Engineer: The target is carboxylesterase NP from Actinomycetes, possibly just one domain of it. Its sequence is: MTTVLTLPADGPVIASEADAIDVLGEAFGHGADLVAVPVERLDPEFFRLRSGLAGAITQKFAQYGVRLAVVGDVSRWTAEPGPVADWGRESNEGRHLRFVGDVAELGA

The starting minibinder, 92 residues long, is: SKKKVKKKAEKILKKLKKLIKMLKNASEDEVDEIYDRLDDVMDDIEDLEEEGDEGYDLARDLRRIAKRIKNIKKLLRPVEAQYDFVEDIANN

Co-folded model of the target and the binder:
Amino acid sequence: MTTVLTLPADGPVIASEADAIDVLGEAFGHGADLVAVPVERLDPEFFRLRSGLAGAITQKFAQYGVRLAVVGDVSRWTAEPGPVADWGRESNEGRHLRFVGDVAELGA
Amino acid sequence: SKKKVKKKAEKILKKLKKLIKMLKNASEDEVDEIYDRLDDVMDDIEDLEEEGDEGYDLARDLRRIAKRIKNIKKLLRPVEAQYDFVEDIANN
Repeated sequence: MTTVLTLPADGPVIASEADAIDVLGEAFGHGADLVAVPVERLDPEFFRLRSGLAGAITQKFAQYGVRLAVVGDVSRWTAEPGPVADWGRESNEGRHLRFVGDVAELGA
Repeated sequence: SKKKVKKKAEKILKKLKKLIKMLKNASEDEVDEIYDRLDDVMDDIEDLEEEGDEGYDLARDLRRIAKRIKNIKKLLRPVEAQYDFVEDIANN
């Protein structure tokens, strides 16, 4: 059984580990073990793999036992073949980070 | 060691999660006791903070989480014990 916290699209940009900890605190407050983050809430650096931001944020979620889903259209970063598209596909094969077009894909 | 520090952090997180669960179902009689237990966890976080660089970083994370829990607890108090926000807005 999965309790999902879906963040509103309006809100502060998540651009750091500290921002991830704030989101994790909110998840604990709701008893959630999965957080759905609208793509609009992510700093575009999340999708630049060399920035290390995606790894840092995902690692914090994993460290504290909460799964992460990015919701929305990420094709501006994944449409072209390459490392980012590969990463998106490989993430979806795992447990810790998912990319979905709609929150309905997480629970139903 | 990193392994010991990480285990201390995991124990603290488990306590925080338990307090959150208790707070969600707390009667007014239970809220102050849960708040007191949260203060004990804050002492554990202070001890962790002194465990080198990793302890400091984990304590900072856990302190941010605990501070959020305390703010939730303040919202469960009677209106008389809280900030009179609505009246301030109406007068300004």

Where do they meet?

Analyst: At a mostly helical site on the target. Ile21, Leu24, Phe28 and Tyr64 offer hydrophobic surface, and Gly25 and Gly29 leave the backbone exposed. Around them lie the acidic Asp22, Glu26 and Asp33 and the basic Lys60. All structures and binding effects here are inferred by computation, not observed.

Engineer: The first candidate is D61G+R68K, both in binder helix 3. What happens?

Analyst: Binder Asp61 rests against target Ile21, forms a salt bridge with Lys60 and hydrogen-bonds to Tyr64, while binder Arg68 only grazes target Asp22. With both swaps, the modelled interaction gets much weaker, and no reliable pose emerges. Glycine removes the carboxylate and tends to destabilize helices, a plausible cause, but the two effects cannot be separated. The starting design remains the reference, meaning the best so far.

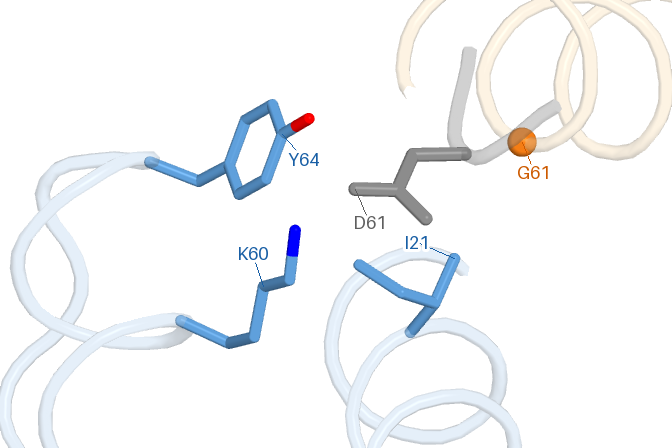
D61G laid onto the earlier pose, with the old side chain gray, the new residue orange, and target Ile21, Lys60 and Tyr64 blue. Throughout, dashed lines are the polar contacts of just the one model drawn; the description keeps to bonds found in a majority of the models.

Engineer: What about K17R, in helix 1?

Analyst: Binder Lys17 lies against target Phe28. This candidate is less likely to bind, by the model, and is set aside. It cannot be placed with confidence, so there are no contacts to explain why such a conservative swap hurts.

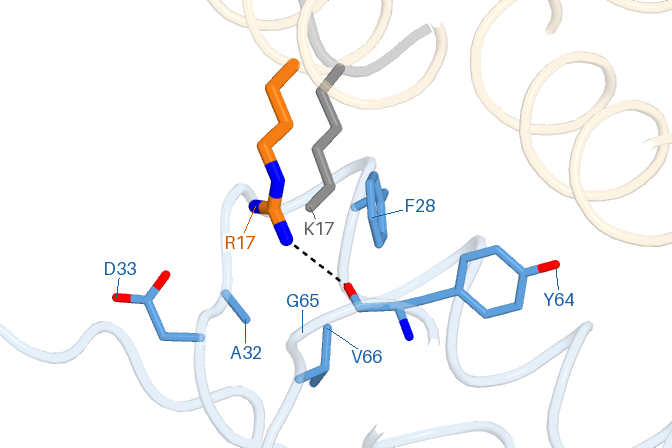
K17R near target Phe28, Asp33, Tyr64 and Gly65.

Engineer: And E30D, in helix 2?

Analyst: Binder Glu30 has no lasting contact with the target. The modelled interaction stays about the same, so the swap is not kept. Aspartate makes no steady contact either and preserves the charge, which probably explains the indifference.

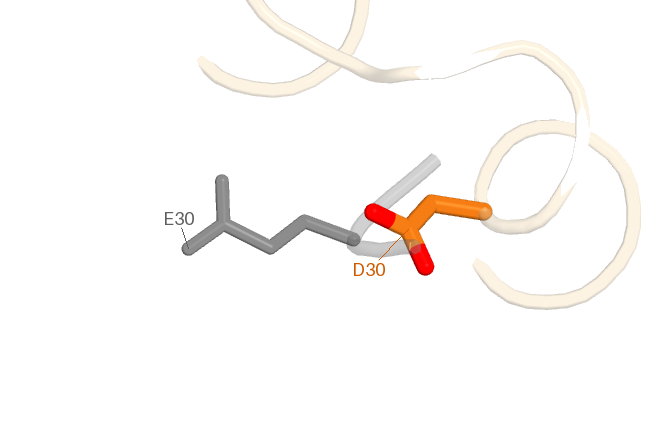
E30D, with no target residue near enough to show.

Engineer: How does L13I+K17R fare?

Analyst: In helix 1, Leu13 touches target Phe28 and Tyr64, and Lys17 touches Phe28. The modelled interaction gets stronger, making this the new reference. Ile13 sits against target Gln63 and Tyr64. Arg17 keeps the Phe28 contact, forms a salt bridge with target Asp33 and hydrogen-bonds to the backbone of Tyr64 and Gly65. Elsewhere, binder Lys24, Leu62 and Ile65 reach target Gly31, Tyr64 and Leu24 respectively, though Asp61 loses its hydrogen bond. Since K17R alone hurts, isoleucine may adjust the packing so that arginine can use its several hydrogen-bond donors. L13I alone is untested.

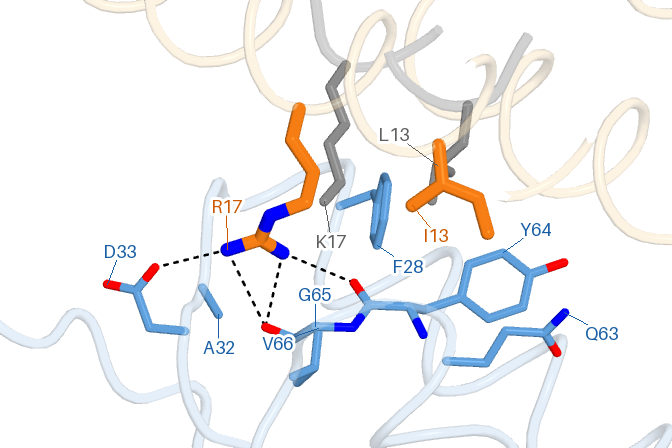
L13I+K17R with target Phe28, Asp33, Gln63, Tyr64 and Gly65.

Engineer: What does R68K do on that reference?

Analyst: Here binder Arg68 lies across target Gly25 and Glu26. Lysine makes the design less likely to bind, by the model, so arginine stays. Lys68 touches Asp22 and Gly25 instead, and several contacts elsewhere rearrange. The charge is unchanged, so arginine's reach and flat end may suit this surface better.

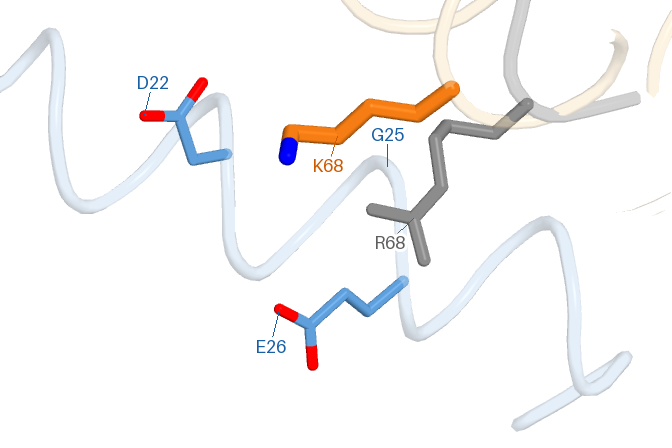
R68K beside target Asp22, Gly25 and Glu26.

Engineer: And I72H, a turn further along helix 3?

Analyst: Binder Ile72 covers target Gly29. The modelled interaction weakens, and the swap is dropped. Histidine touches both Gly29 and His30, but a polar ring may cover the flat glycine surface less well than an aliphatic side chain.

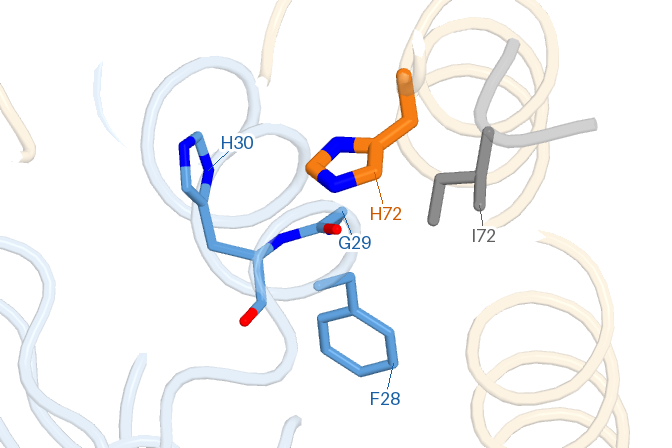
I72H near target Phe28, Gly29 and His30.

Engineer: Back in helix 1, what comes of I20L?

Analyst: Binder Ile20 leans on target Phe28. By the model, the leucine candidate is less likely to bind, so the reference holds. Leu20 retains Phe28 and adds target Gly31, while binder Ile65 loses target Ile21. The two side chains are isomers, which suggests that where the branch falls matters.

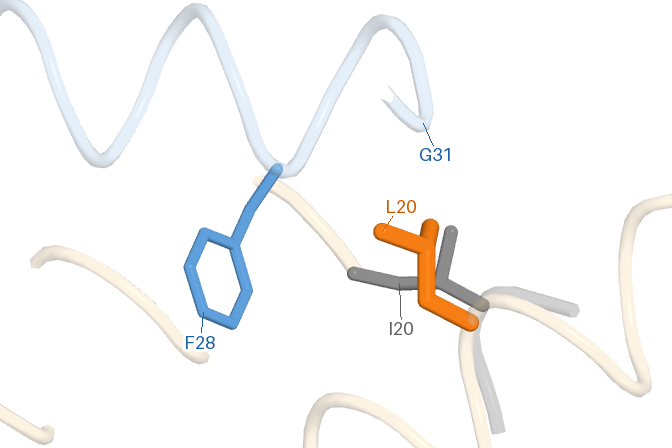
I20L next to target Phe28 and Gly31.

Engineer: What about L16R, in the same helix?

Analyst: Binder Leu16 also contacts target Phe28. The modelled interaction becomes far weaker, and leucine stays. No dependable pose is found. The likely problem is a charged group entering the hydrophobic cluster around that ring, where shedding water is costly.

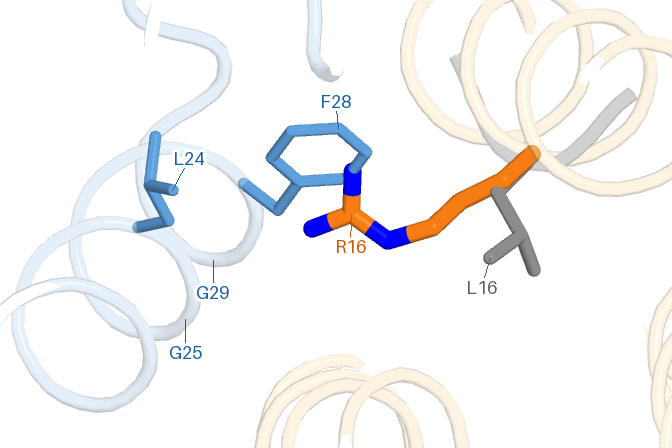
L16R laid onto the earlier pose, with target Leu24, Gly25, Phe28 and Gly29.

Engineer: And I65R, in helix 3?

Analyst: Binder Ile65 nestles among target Ile21, Leu24, Phe28 and Tyr64. With arginine, binding is much less likely, by the model, and the candidate is discarded. Its placement is uncertain, but this largely nonpolar patch presumably offers neither room for a long side chain nor a partner for its charge.

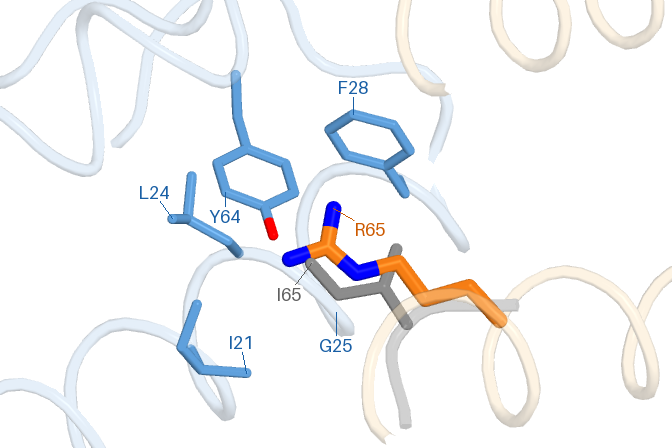
I65R laid onto the earlier pose, among target Ile21, Leu24, Phe28 and Tyr64.

Engineer: How does R68K+N71K compare?

Analyst: In helix 3, Arg68 touches target Gly25 and Glu26, while Asn71 has no consistent target partner. The modelled interaction is essentially unchanged, so neither swap is carried forward. Lys68 again meets Asp22 and Gly25, and Lys71 finds no steady partner. N71K seems to offset the cost of R68K, perhaps through distant attraction to the acidic target, though the contacts do not show how.

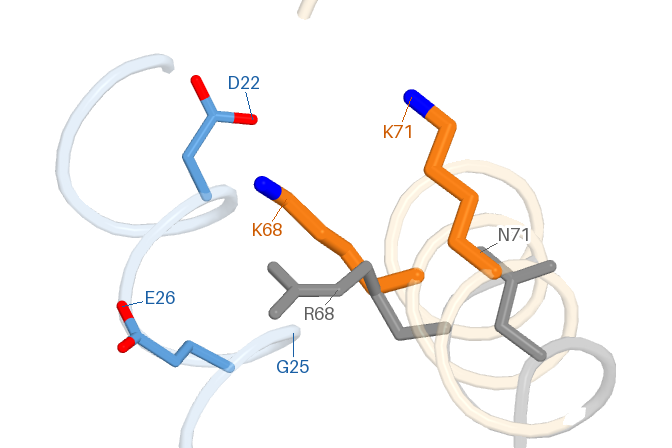
R68K+N71K with target Asp22, Gly25 and Glu26.

Engineer: What happens with R17V?

Analyst: Binder Arg17 engages target Phe28, Asp33 and the backbone of Tyr64 and Gly65. Valine leaves the modelled interaction much weaker and is not adopted. There is no trustworthy pose, but a short nonpolar side chain cannot supply arginine's polar bonds, which probably accounts for the loss.

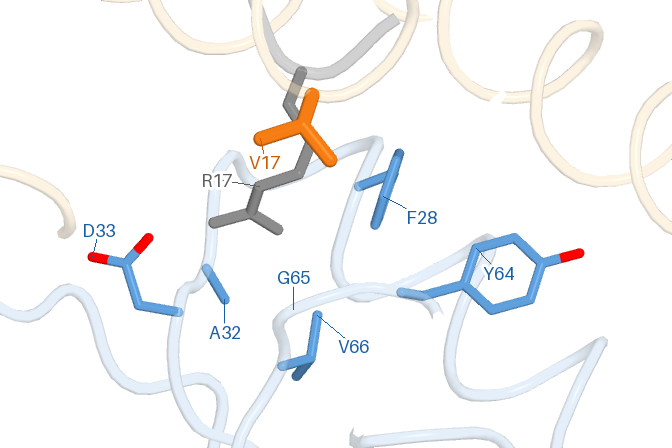
R17V near target Phe28, Asp33, Tyr64 and Gly65.

Engineer: And R17E?

Analyst: It replaces the same arginine, with the same ring, acid and backbone partners. This candidate is far less likely to bind, by the model, so Arg17 remains. Again no clear pose forms. Glutamate cannot donate hydrogen bonds to backbone carbonyls and may be repelled by target Asp33.

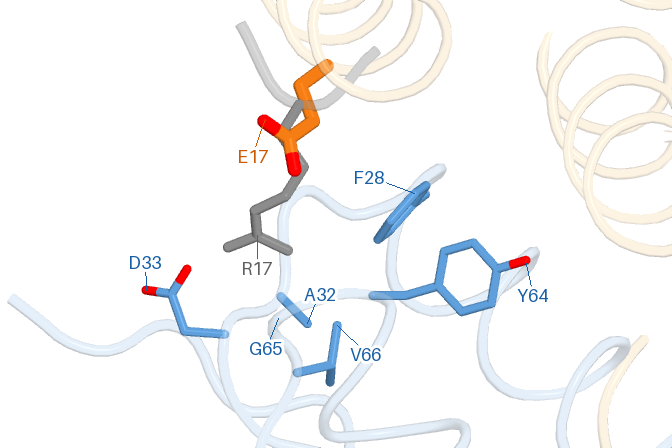
R17E near target Phe28, Ala32, Asp33 and Tyr64.

Engineer: What does R68E do?

Analyst: It replaces the binder arginine lying over target Gly25 and Glu26. The modelled interaction gets weaker, and the reference stands. Glu68 holds only Gly25. Repulsion from target Asp22 and Glu26 is plausible, although the lysine result suggests that shape counts here as well as charge.

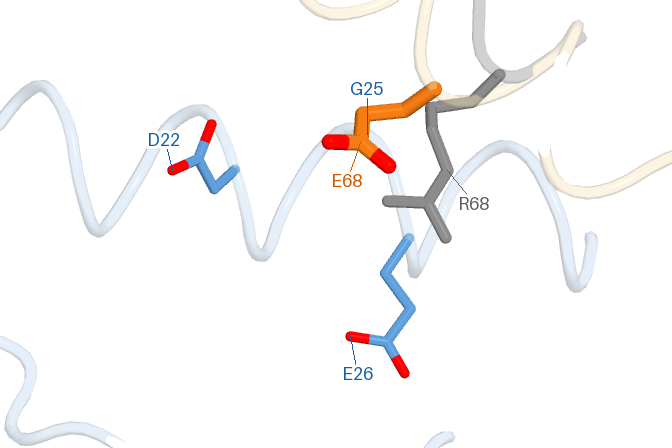
R68E beside target Asp22, Gly25 and Glu26.

Engineer: How about V5A, early in helix 1?

Analyst: Binder Val5 makes no persistent target contact. With alanine, the design is more likely to bind, by the model, and becomes the reference. Ala5 has no steady contact either. However, binder Arg17 gains a hydrogen bond to the backbone of target Ala32, and binder Leu58 meets target Gln63 and Tyr64. Binder Ile13, Lys24 and Ile65 release target Gln63, Gly31 and Ile21 respectively. Alanine favors helices and may subtly resettle the binder, but no direct contact explains the gain.

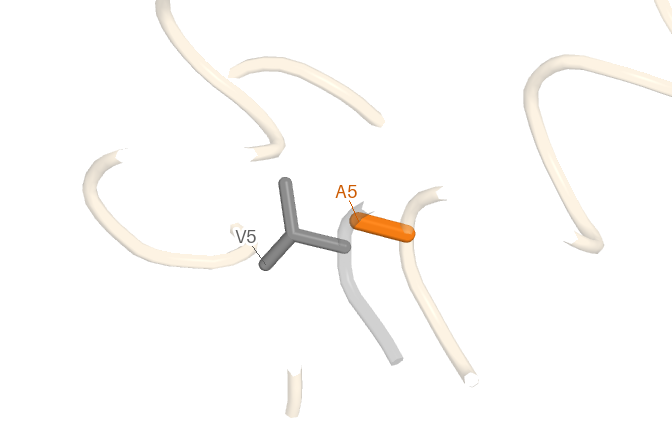
V5A, with no target residue close enough to draw.

Engineer: What follows from I20V on that background?

Analyst: Binder Ile20 now only brushes target Phe28, Gly29 and Gly31. The modelled interaction strengthens, so valine joins the reference. Val20 settles against Phe28 and Gly29, and binder Arg64 hydrogen-bonds to the backbone of target Ala18, although Arg17 loses its salt bridge to Asp33. Taken with the leucine result, this suggests that a compact side chain branching near the backbone fits best.

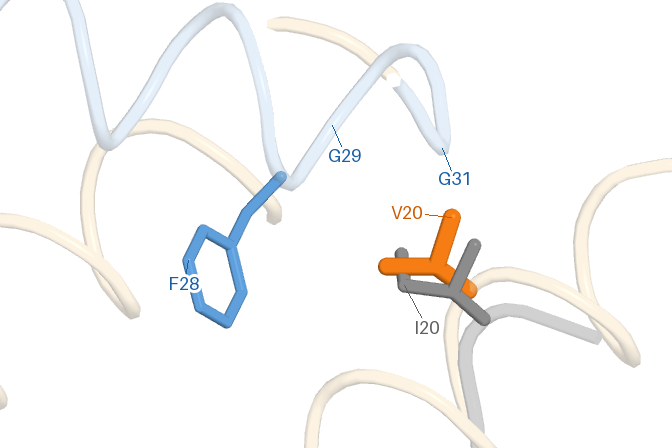
I20V beside target Phe28, Gly29 and Gly31.

Engineer: And K73Q, in helix 3?

Analyst: Binder Lys73 makes only glancing contact with target Gly29. Binding becomes more likely, by the model, and the swap is kept. Gln73 hydrogen-bonds to the backbone of Gly29, and binder Ile69 closes onto the same glycine. A shorter, neutral amide may suit this exposed backbone better than a flexible charged chain.

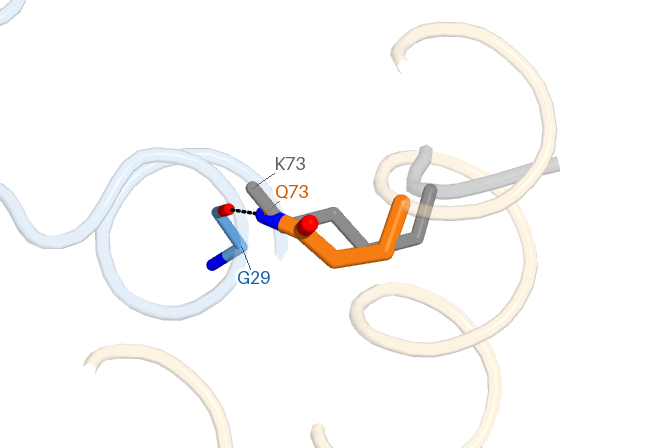
K73Q next to target Gly29.

Engineer: Which design is best overall?

Analyst: The one carrying V5A+L13I+K17R+I20V+K73Q. Its modelled interaction is far stronger than the starting design's, and its interface is predicted with confidence. Its sequence is: SKKKAKKKAEKIIKKLRKLVKMLKNASEDEVDEIYDRLDDVMDDIEDLEEEGDEGYDLARDLRRIAKRIKNIQKLLRPVEAQYDFVEDIANN

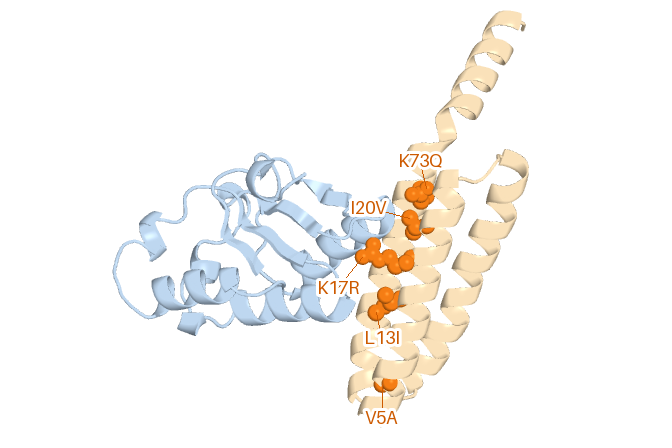
The final complex, with the target pale blue, the binder pale orange and side chains that differ from the start as orange spheres.

Engineer: So what does this target want from a binder?

Analyst: The predictions favor a hydrophobic center built from helices 1 and 3. Binder Ile13, Leu16, Ile65 and Ile69 surround target Phe28, while binder Leu58 and Leu62 help cover target Tyr64. Near target Gly29, they favor a compact valine at binder position 20, an aliphatic residue at 72 and a neutral hydrogen-bonding side chain at 73.

At the rim, the favored design pairs opposite charges: binder Asp61, Arg64 and Arg68 meet target Lys60, Asp22 and Glu26 respectively. Binder position 17 favors arginine when Ile13 accompanies it. Its Phe28 contact and bonding to target backbone persist, whereas the Asp33 salt bridge appears dispensable. Away from the interface, alanine is preferred to valine at position 5.

The predictions argue against arginine at binder positions 16 and 65, glutamate at 17 and 68, valine at 17, leucine at 20, histidine at 72 and probably glycine at 61. Even K17R or R68K, made alone, weakens the modelled interaction, so conservative swaps need judging alongside their neighbors.